A binder for this site has to suit two kinds of chemistry at once: oily side chains that favor burial, and acidic and polar loops that are costly to strip of water unless they gain hydrogen-bond partners. The site lies on the FKBP-type PPIase domain of trigger factor from Maridesulfovibrio salexigens, and the binder is an antibody Fv.

Target sequence: GELASVTFSAEMDGEPIPGVQADNFDLPIGEGHSLEEFEEFVKTLKAGESGETDITFPEDFINSDLAGKTATMKVTVHAVKERKMP

Starting design: VH: QVQLVESGGGVVRPGRSLRLSCAASGFTFSDYNMNWVRQAPGKGLEWVAYISRNGSRKYYRDSVKGRFTISRDDSKNTLYLQMNSLRTEDTAVYYCARDPQDSTSKKKKPKTGQVWGLGTTVTVSS VL: DIVMTQSPLSLSVTPGEPASISCRSSQSNFHILGEDLFDWYLQKPGHSPQLLIYLASNRASGVPDRFSGSGSGTEYTLKISRVEAEDVGVYYCMQILKRPMTFGQGTKLEIK

In silico complex, binder last:
Amino acid sequence: GELASVTFSAEMDGEPIPGVQADNFDLPIGEGHSLEEFEEFVKTLKAGESGETDITFPEDFINSDLAGKTATMKVTVHAVKERKMP
Amino acid sequence: QVQLVESGGGVVRPGRSLRLSCAASGFTFSDYNMNWVRQAPGKGLEWVAYISRNGSRKYYRDSVKGRFTISRDDSKNTLYLQMNSLRTEDTAVYYCARDPQDSTSKKKKPKTGQVWGLGTTVTVSS
Amino acid sequence: DIVMTQSPLSLSVTPGEPASISCRSSQSNFHILGEDLFDWYLQKPGHSPQLLIYLASNRASGVPDRFSGSGSGTEYTLKISRVEAEDVGVYYCMQILKRPMTFGQGTKLEIK
């Protein structure tokens, strides 16, 4: 497995989504947690790259204000690290 | 007061059918994803089936796929589980459970804690 | 599905002594909101499950401070600093990140 050191945020209708953000967070890649579309997008970026993509939350997402809606996710990949799995 | 009351359990022989109902009150039923969870005598909790708030997504544990059907009638505030081709290993207390829900407009973390019914007992034996 | 594995499956504890229950998840429970969507429940004899700890480490309302949760990602621990008679029951971990929501096998706590 790999870890990506990322900074990300999300917006909807031009407004930041509270709590959907991180700075220099080590995100596990390829384990399929949280939002699959977001992980797939992060995999397309190299260390030092930034990008943004639209991510659609599932209709049954636990946060009812986000369910079925599309947000713009902005992400910067700072580094790709190898996670040592014993 | 939020309340979930299951009914429709009973004693049946293998191969028969039962339909469980869960009457919901005290909240807007149509806003919530719902589950059936069961607990065999002396055993742990086991998720059985899930239905999304708009009914568009349904999931089942592998051992009940093709035999059980989850459904909901929002006009009656009622969740259903149709159980066909019952087997002895389906013997359990069946609980109706309302998924937790969160909101982006708040600064606090998701409120967790499924709301659970009292359970209805299904016994499948010869 | 995310598999939740508890250990031990049973505990026999002298009143006043500490207890610790572990739960391992087959996948990280990280949520895009920056939290581990992971709960602990207690099912007392004859009752439906009740919430003890939410988001891995937060005590639910009315839960005594002798209960604490810790861990993140794939490894979580519930600790009871001093076990009391009212703590008897079966403890379950549960992930709420992905559907279907899944439970650990349960840990039965008894008093010696």

All structures and outcomes here come from comparing computed models of the complex, not from measurement. Binder residues are marked VH or VL and numbered sequentially along each chain, and unmarked residues belong to the target. Each variant is made from, and compared with, the best design so far, called the template.

The first variant carries VH D102V in CDR-H3. The starting design has no reliable placement on the target, so the aspartate's contacts are unknown. Predicted binding is improved, and the variant becomes the template. The valine rests against I62, and its backbone hydrogen-bonds to the backbones of I62 and S64. Removing a negative charge beside an acidic target loop plausibly lets the main chains pair.

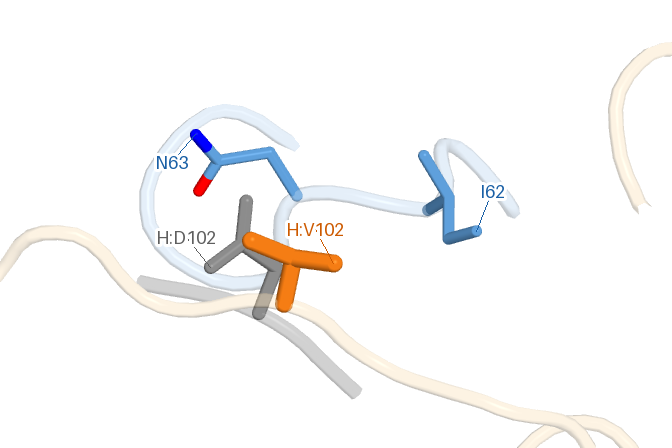
VH D102V beside I62 and N63, with the old side chain in gray, the new one in orange and target residues in blue. The close-ups each come from a single predicted structure, whose polar contacts are dashed; some don't hold up in repeat predictions, and the text doesn't count them.

In CDR-H2, VH R53F replaces an arginine that hydrogen-bonds to the backbones of E59 and A67. Predicted binding is essentially unchanged, so the arginine stays. The phenylalanine lies against E59 and D60, while VH Q101 loses its hydrogen bond to S64. The new packing may roughly offset the lost polar contacts.

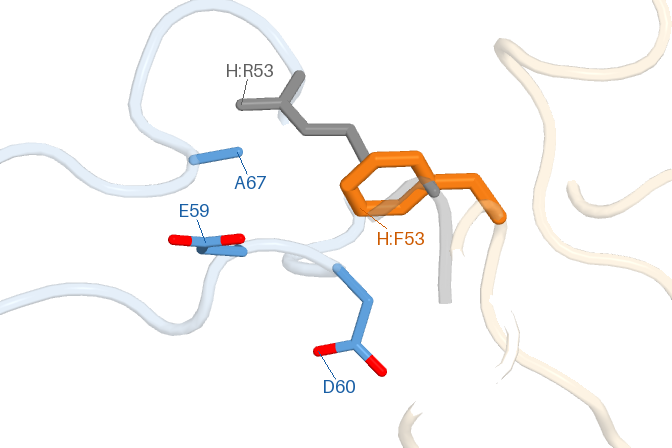
VH R53F with target residues E59, D60 and A67.

VH S52D and VH R57L alter two CDR-H2 residues that both touch D60, the arginine also forming a salt bridge with it. The pair reduces predicted binding and is dropped. The variant cannot be placed on the target with confidence. Adding an acid and removing a base beside D60 probably turns attraction into repulsion, though the share of each substitution is unknown.

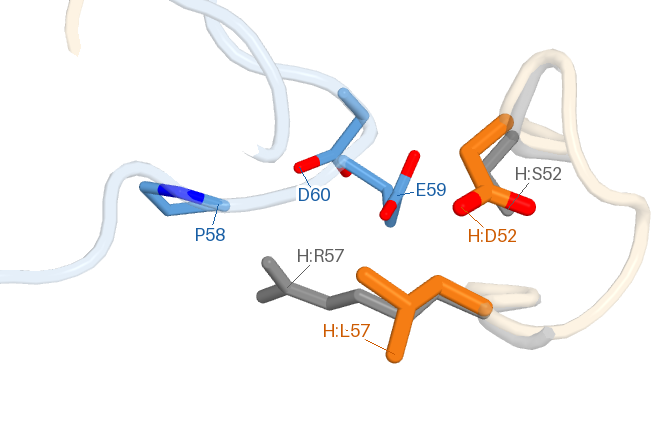
VH S52D and VH R57L near P58, E59 and D60, with the variant laid onto the template's pose.

Four CDR-H3 substitutions come together: VH P100Y, VH Q101D, VH S103T and VH T104N. In the template, the proline grazes I62, the glutamine hydrogen-bonds to S64, the serine hydrogen-bonds to D65, and the threonine lightly touches P18, N63 and D65. Predicted binding stays about level, and none is kept. The tyrosine packs against I62, the aspartate bonds to the side chain and backbone of S64, VH T103 meets N63 in place of the D65 bond, and the asparagine only brushes D65. Small gains and losses may cancel.

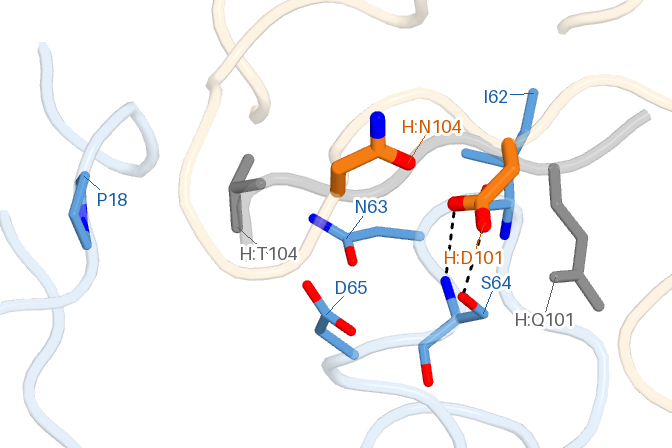
VH Q101D and VH T104N with P18, I62, N63, S64 and D65.

VL L33F changes a CDR-L1 leucine that makes only glancing contact with G19, V20, I62 and N63. This improves predicted binding and is carried forward. The ring settles into a hydrophobic pocket formed by F8, V20, L35, F38, F57 and M73. Its neighbor VL I32 moves from F38 to F25, and VH Q101 loses its hydrogen bond to S64. Filling a pocket that the leucine only skirts is the likely benefit.

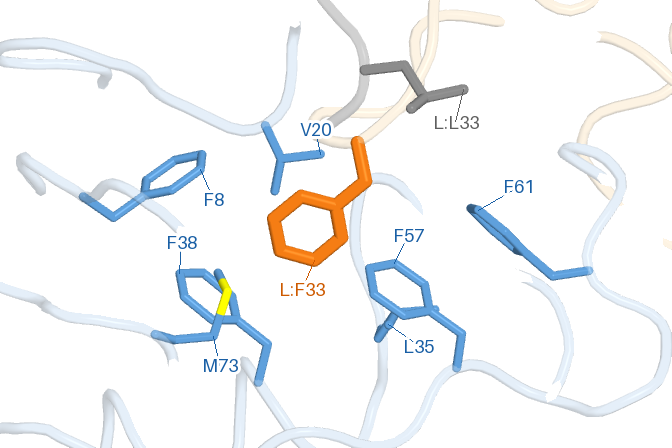
VL L33F with F8, V20, L35, F38, F57, F61 and M73.

VH Y50R and VH R53L replace a tyrosine that hydrogen-bonds to D60 and an arginine that now holds E59 through a salt bridge and a bond to its backbone. Predicted binding is sharply reduced, and the template stands. No dependable model of the complex results. Since phenylalanine at VH 53 is tolerated on an earlier template, suspicion falls on VH Y50R, but leucine is a different replacement and neither substitution is tested alone.

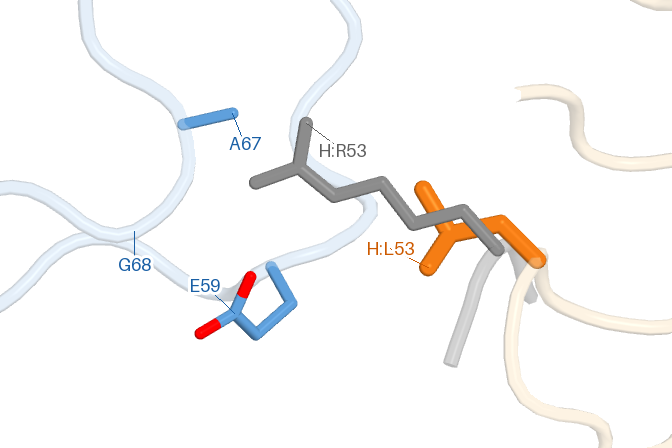
VH R53L with target residues E59, A67 and G68.

VH N54H affects a CDR-H2 asparagine that just reaches E59. Predicted binding is effectively unchanged, and the asparagine remains. The histidine touches E59 just as faintly, which suggests that little depends on this peripheral contact.

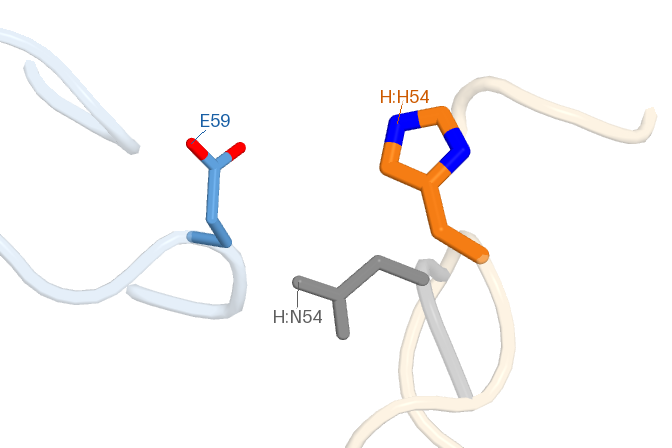
VH N54H beside target residue E59.

The next variant pairs VH P100M, at the proline that grazes I62, with VL F33V, at the phenylalanine in the pocket. There is no appreciable change in predicted binding, and neither is adopted. The methionine packs against I62, while the valine touches F61 instead of the pocket lining. VL I32 shifts from F25 back to F38, and VL L97 meets H33. These contacts may compensate for the missing ring, so phenylalanine is apparently not the only workable choice.

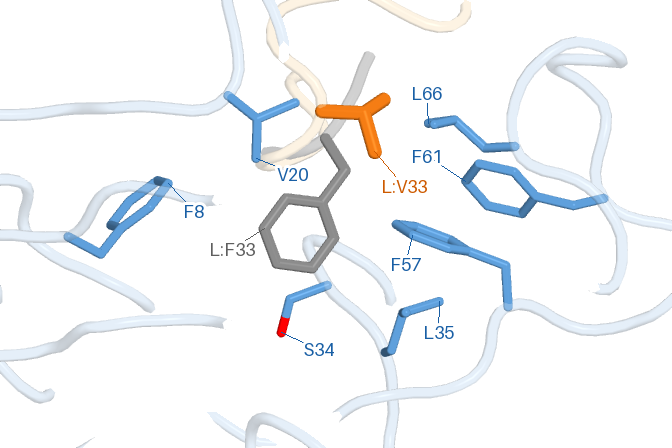
VL F33V with F8, V20, S34, L35, F57, F61 and L66.

VH Q101D and VH T104N appear again, now with VL H31F and VL R99K. Beforehand, the glutamine rests on S64, the threonine hydrogen-bonds to D65, the histidine lies against H33, S34 and F61, and the arginine skims D60. Predicted binding is improved, and all four enter the template. The aspartate hydrogen-bonds to S64, the asparagine keeps only a backbone bond to D65, the phenylalanine has the histidine's partners, and the lysine makes no lasting contact. VH R53 exchanges its E59 salt bridge for contact with D60 and a bond to the F61 backbone, while bonds from VH V102 to S64 and from VL Q27 to E31 disappear. The aspartate's hydrogen bond may help, but no single substitution can be credited.

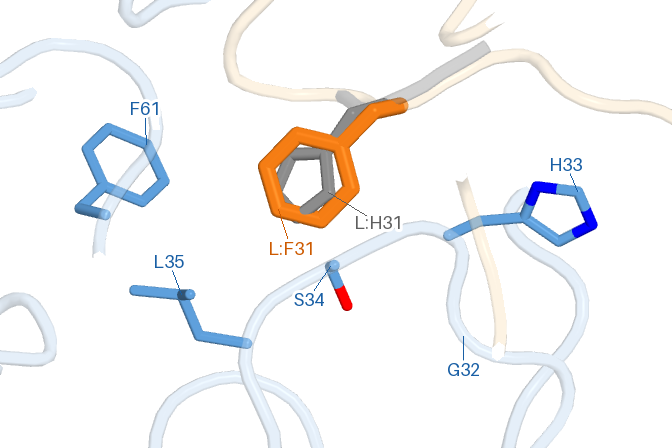
VL H31F with G32, H33, S34, L35 and F61.

VH N104T restores threonine where the asparagine's backbone bonds to D65, and VL G34I adds a side chain to a CDR-L1 glycine with no stable target contact. Together they greatly improve predicted binding, and both are kept. The threonine makes the same backbone bond, and the isoleucine packs against F61. Covering that aromatic ring is the more visible explanation, although the two effects are not separated.

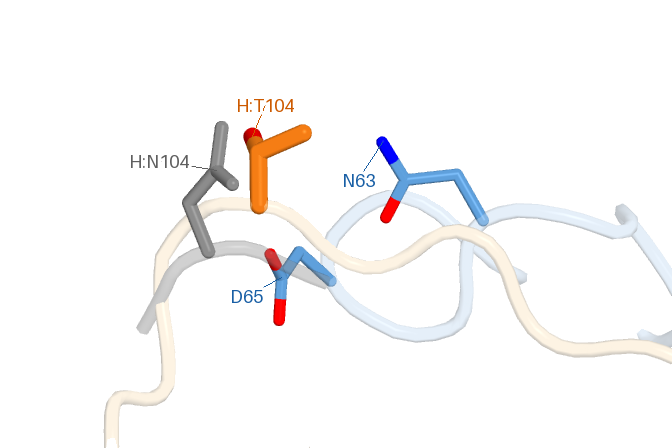
VH N104T near N63 and D65, with the old binder laid onto the new pose.

VH D101G removes the aspartate that now hydrogen-bonds to both the side chain and the backbone of S64. Predicted binding is reduced, so the template keeps the aspartate. The glycine barely reaches I62, and VH S105 loses its backbone bond to D65. The aspartate probably anchors this stretch of CDR-H3, which glycine's flexibility may loosen further.

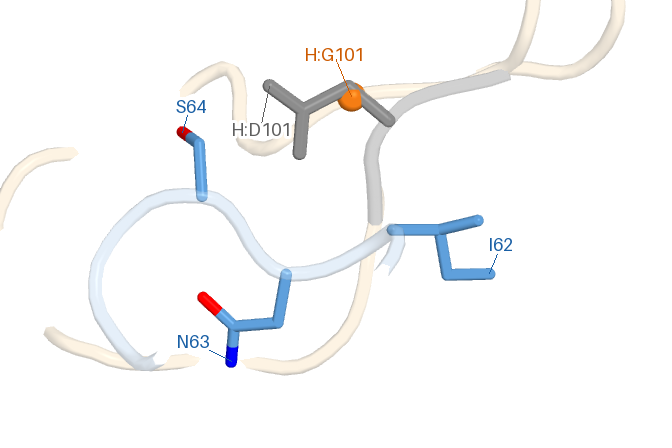
VH D101G with target residues I62, N63 and S64.

VL F31H puts histidine back in place of a phenylalanine touching H33, S34, L35 and F61. This leaves predicted binding about the same, and the template is retained. The histidine keeps those partners except L35, and VL F33 picks up F57. Either flat ring seems able to cover this surface.

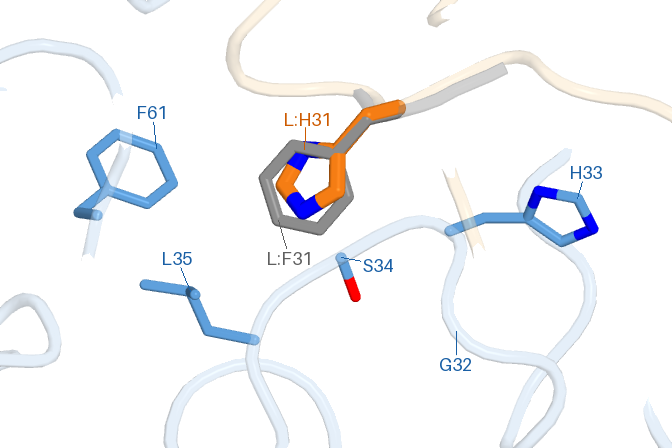
VL F31H with G32, H33, S34, L35 and F61.

VH V102T introduces a hydroxyl at the valine that pairs with the I62 backbone and packs against I62 and N63. Predicted binding holds steady, and valine stays. The threonine preserves the backbone bond and the I62 packing. Elsewhere, VH K108 gains a bond to the S64 backbone but comes near the like charge of K69. An uncharged side chain of valine's shape appears to be enough here.

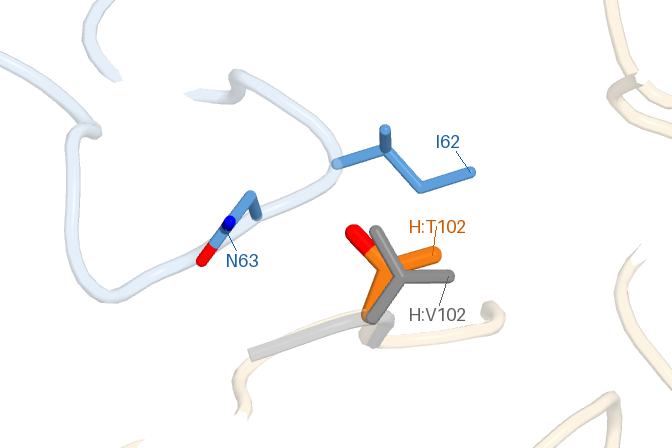
VH V102T beside I62 and N63.

Another variant combines VH P100Y, VH V102I, VL I32P and VL K98Y. Both original VH residues rest on I62, and VL K98 hydrogen-bonds to the E31 backbone. VL I32 packs among F8, F25, L27 and S34 while pairing with the backbone of H33. A large reduction in predicted binding follows, and the set is discarded. The new VH residues keep the old contacts and VL Y98 lies against E31 and H33, but VL P32 touches only A22 and F25. VL F30 also loses its backbone bond to H33, and VL F31 leaves S34 and F61, although VH R57 gains packing with D60 and VL Q27 reaches R83. Proline lacks an amide hydrogen and restricts the backbone, so distortion of CDR-L1 is a likely cause, though it is not isolated.

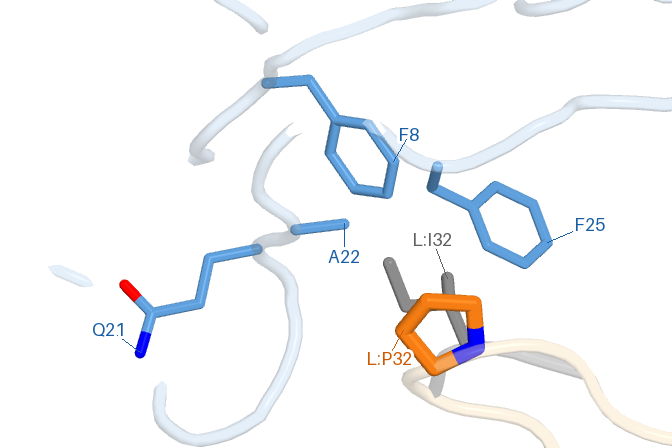
VL I32P near F8, Q21, A22 and F25, with the old binder laid onto the new pose.

VL F31H recurs alongside VL I96Y in CDR-L3. The phenylalanine contacts H33, S34, L35 and F61, and the isoleucine contacts I62. Predicted binding is improved, and both substitutions are adopted. The histidine again gives up L35, and the tyrosine lies against I62. VL L37 now also meets I62, VL F33 reaches F57 and VL L97 touches G32, while VL K98 loses its bond to E31. Because VL F31H alone is neutral on the same template, the gain probably comes from the tyrosine, whose larger ring may tighten the packing around I62.

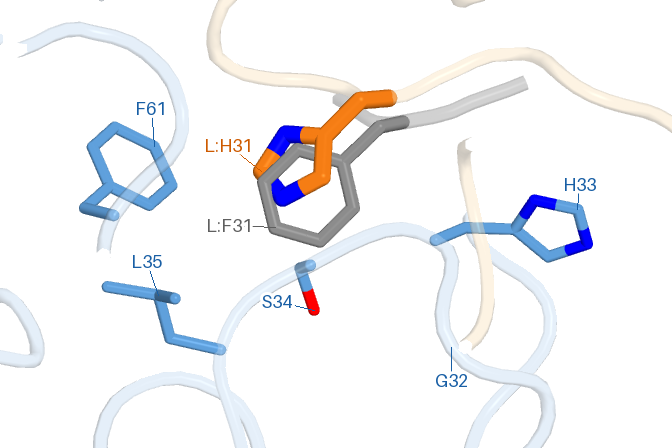
VL F31H with target residues G32, H33, S34, L35 and F61.

This last variant is the best overall, with a confidently modelled interface and predicted binding far above that of the start. It differs from the start by VH Q101D, VH D102V, VL L33F, VL G34I, VL I96Y and VL R99K.

Final design: VH: QVQLVESGGGVVRPGRSLRLSCAASGFTFSDYNMNWVRQAPGKGLEWVAYISRNGSRKYYRDSVKGRFTISRDDSKNTLYLQMNSLRTEDTAVYYCARDPDVSTSKKKKPKTGQVWGLGTTVTVSS VL: DIVMTQSPLSLSVTPGEPASISCRSSQSNFHIFIEDLFDWYLQKPGHSPQLLIYLASNRASGVPDRFSGSGSGTEYTLKISRVEAEDVGVYYCMQYLKKPMTFGQGTKLEIK

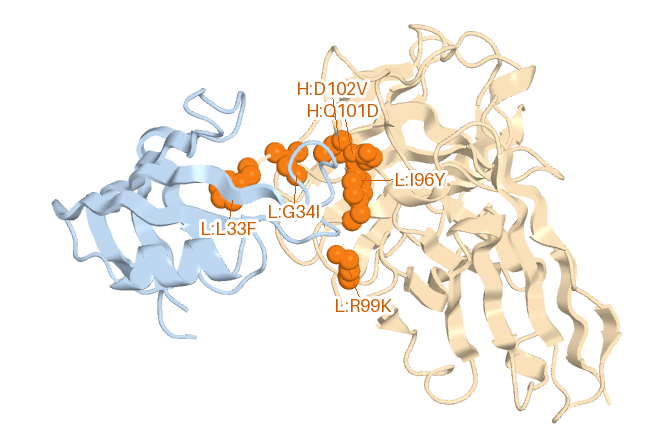
The final complex, with the target in pale blue, the binder in pale orange and side chains that differ from the start as orange spheres.

The predictions favor a binder that covers the target's hydrophobic surface mainly with VL. That means phenylalanine at VL 33 for the pocket around F38 and F57, isoleucine at VL 32 with its backbone paired to H33, and probably isoleucine at VL 34 against F61 and tyrosine at VL 96 against I62. VL 31 accepts histidine or phenylalanine, and valine at VL 33 is tolerated in one combination.

For the loop from E59 to D65, they favor mostly polar partners from VH: VH Y50 and VH R57 at D60, an aspartate at VH 101 to hydrogen-bond with S64, and an uncharged valine or threonine at VH 102, where the backbone pairs with I62. They disfavor aspartate at VH 102 and glycine at VH 101. On the evidence of combined substitutions, it also seems best to avoid proline at VL 32, an added acid beside D60, and the loss of D60's polar partners.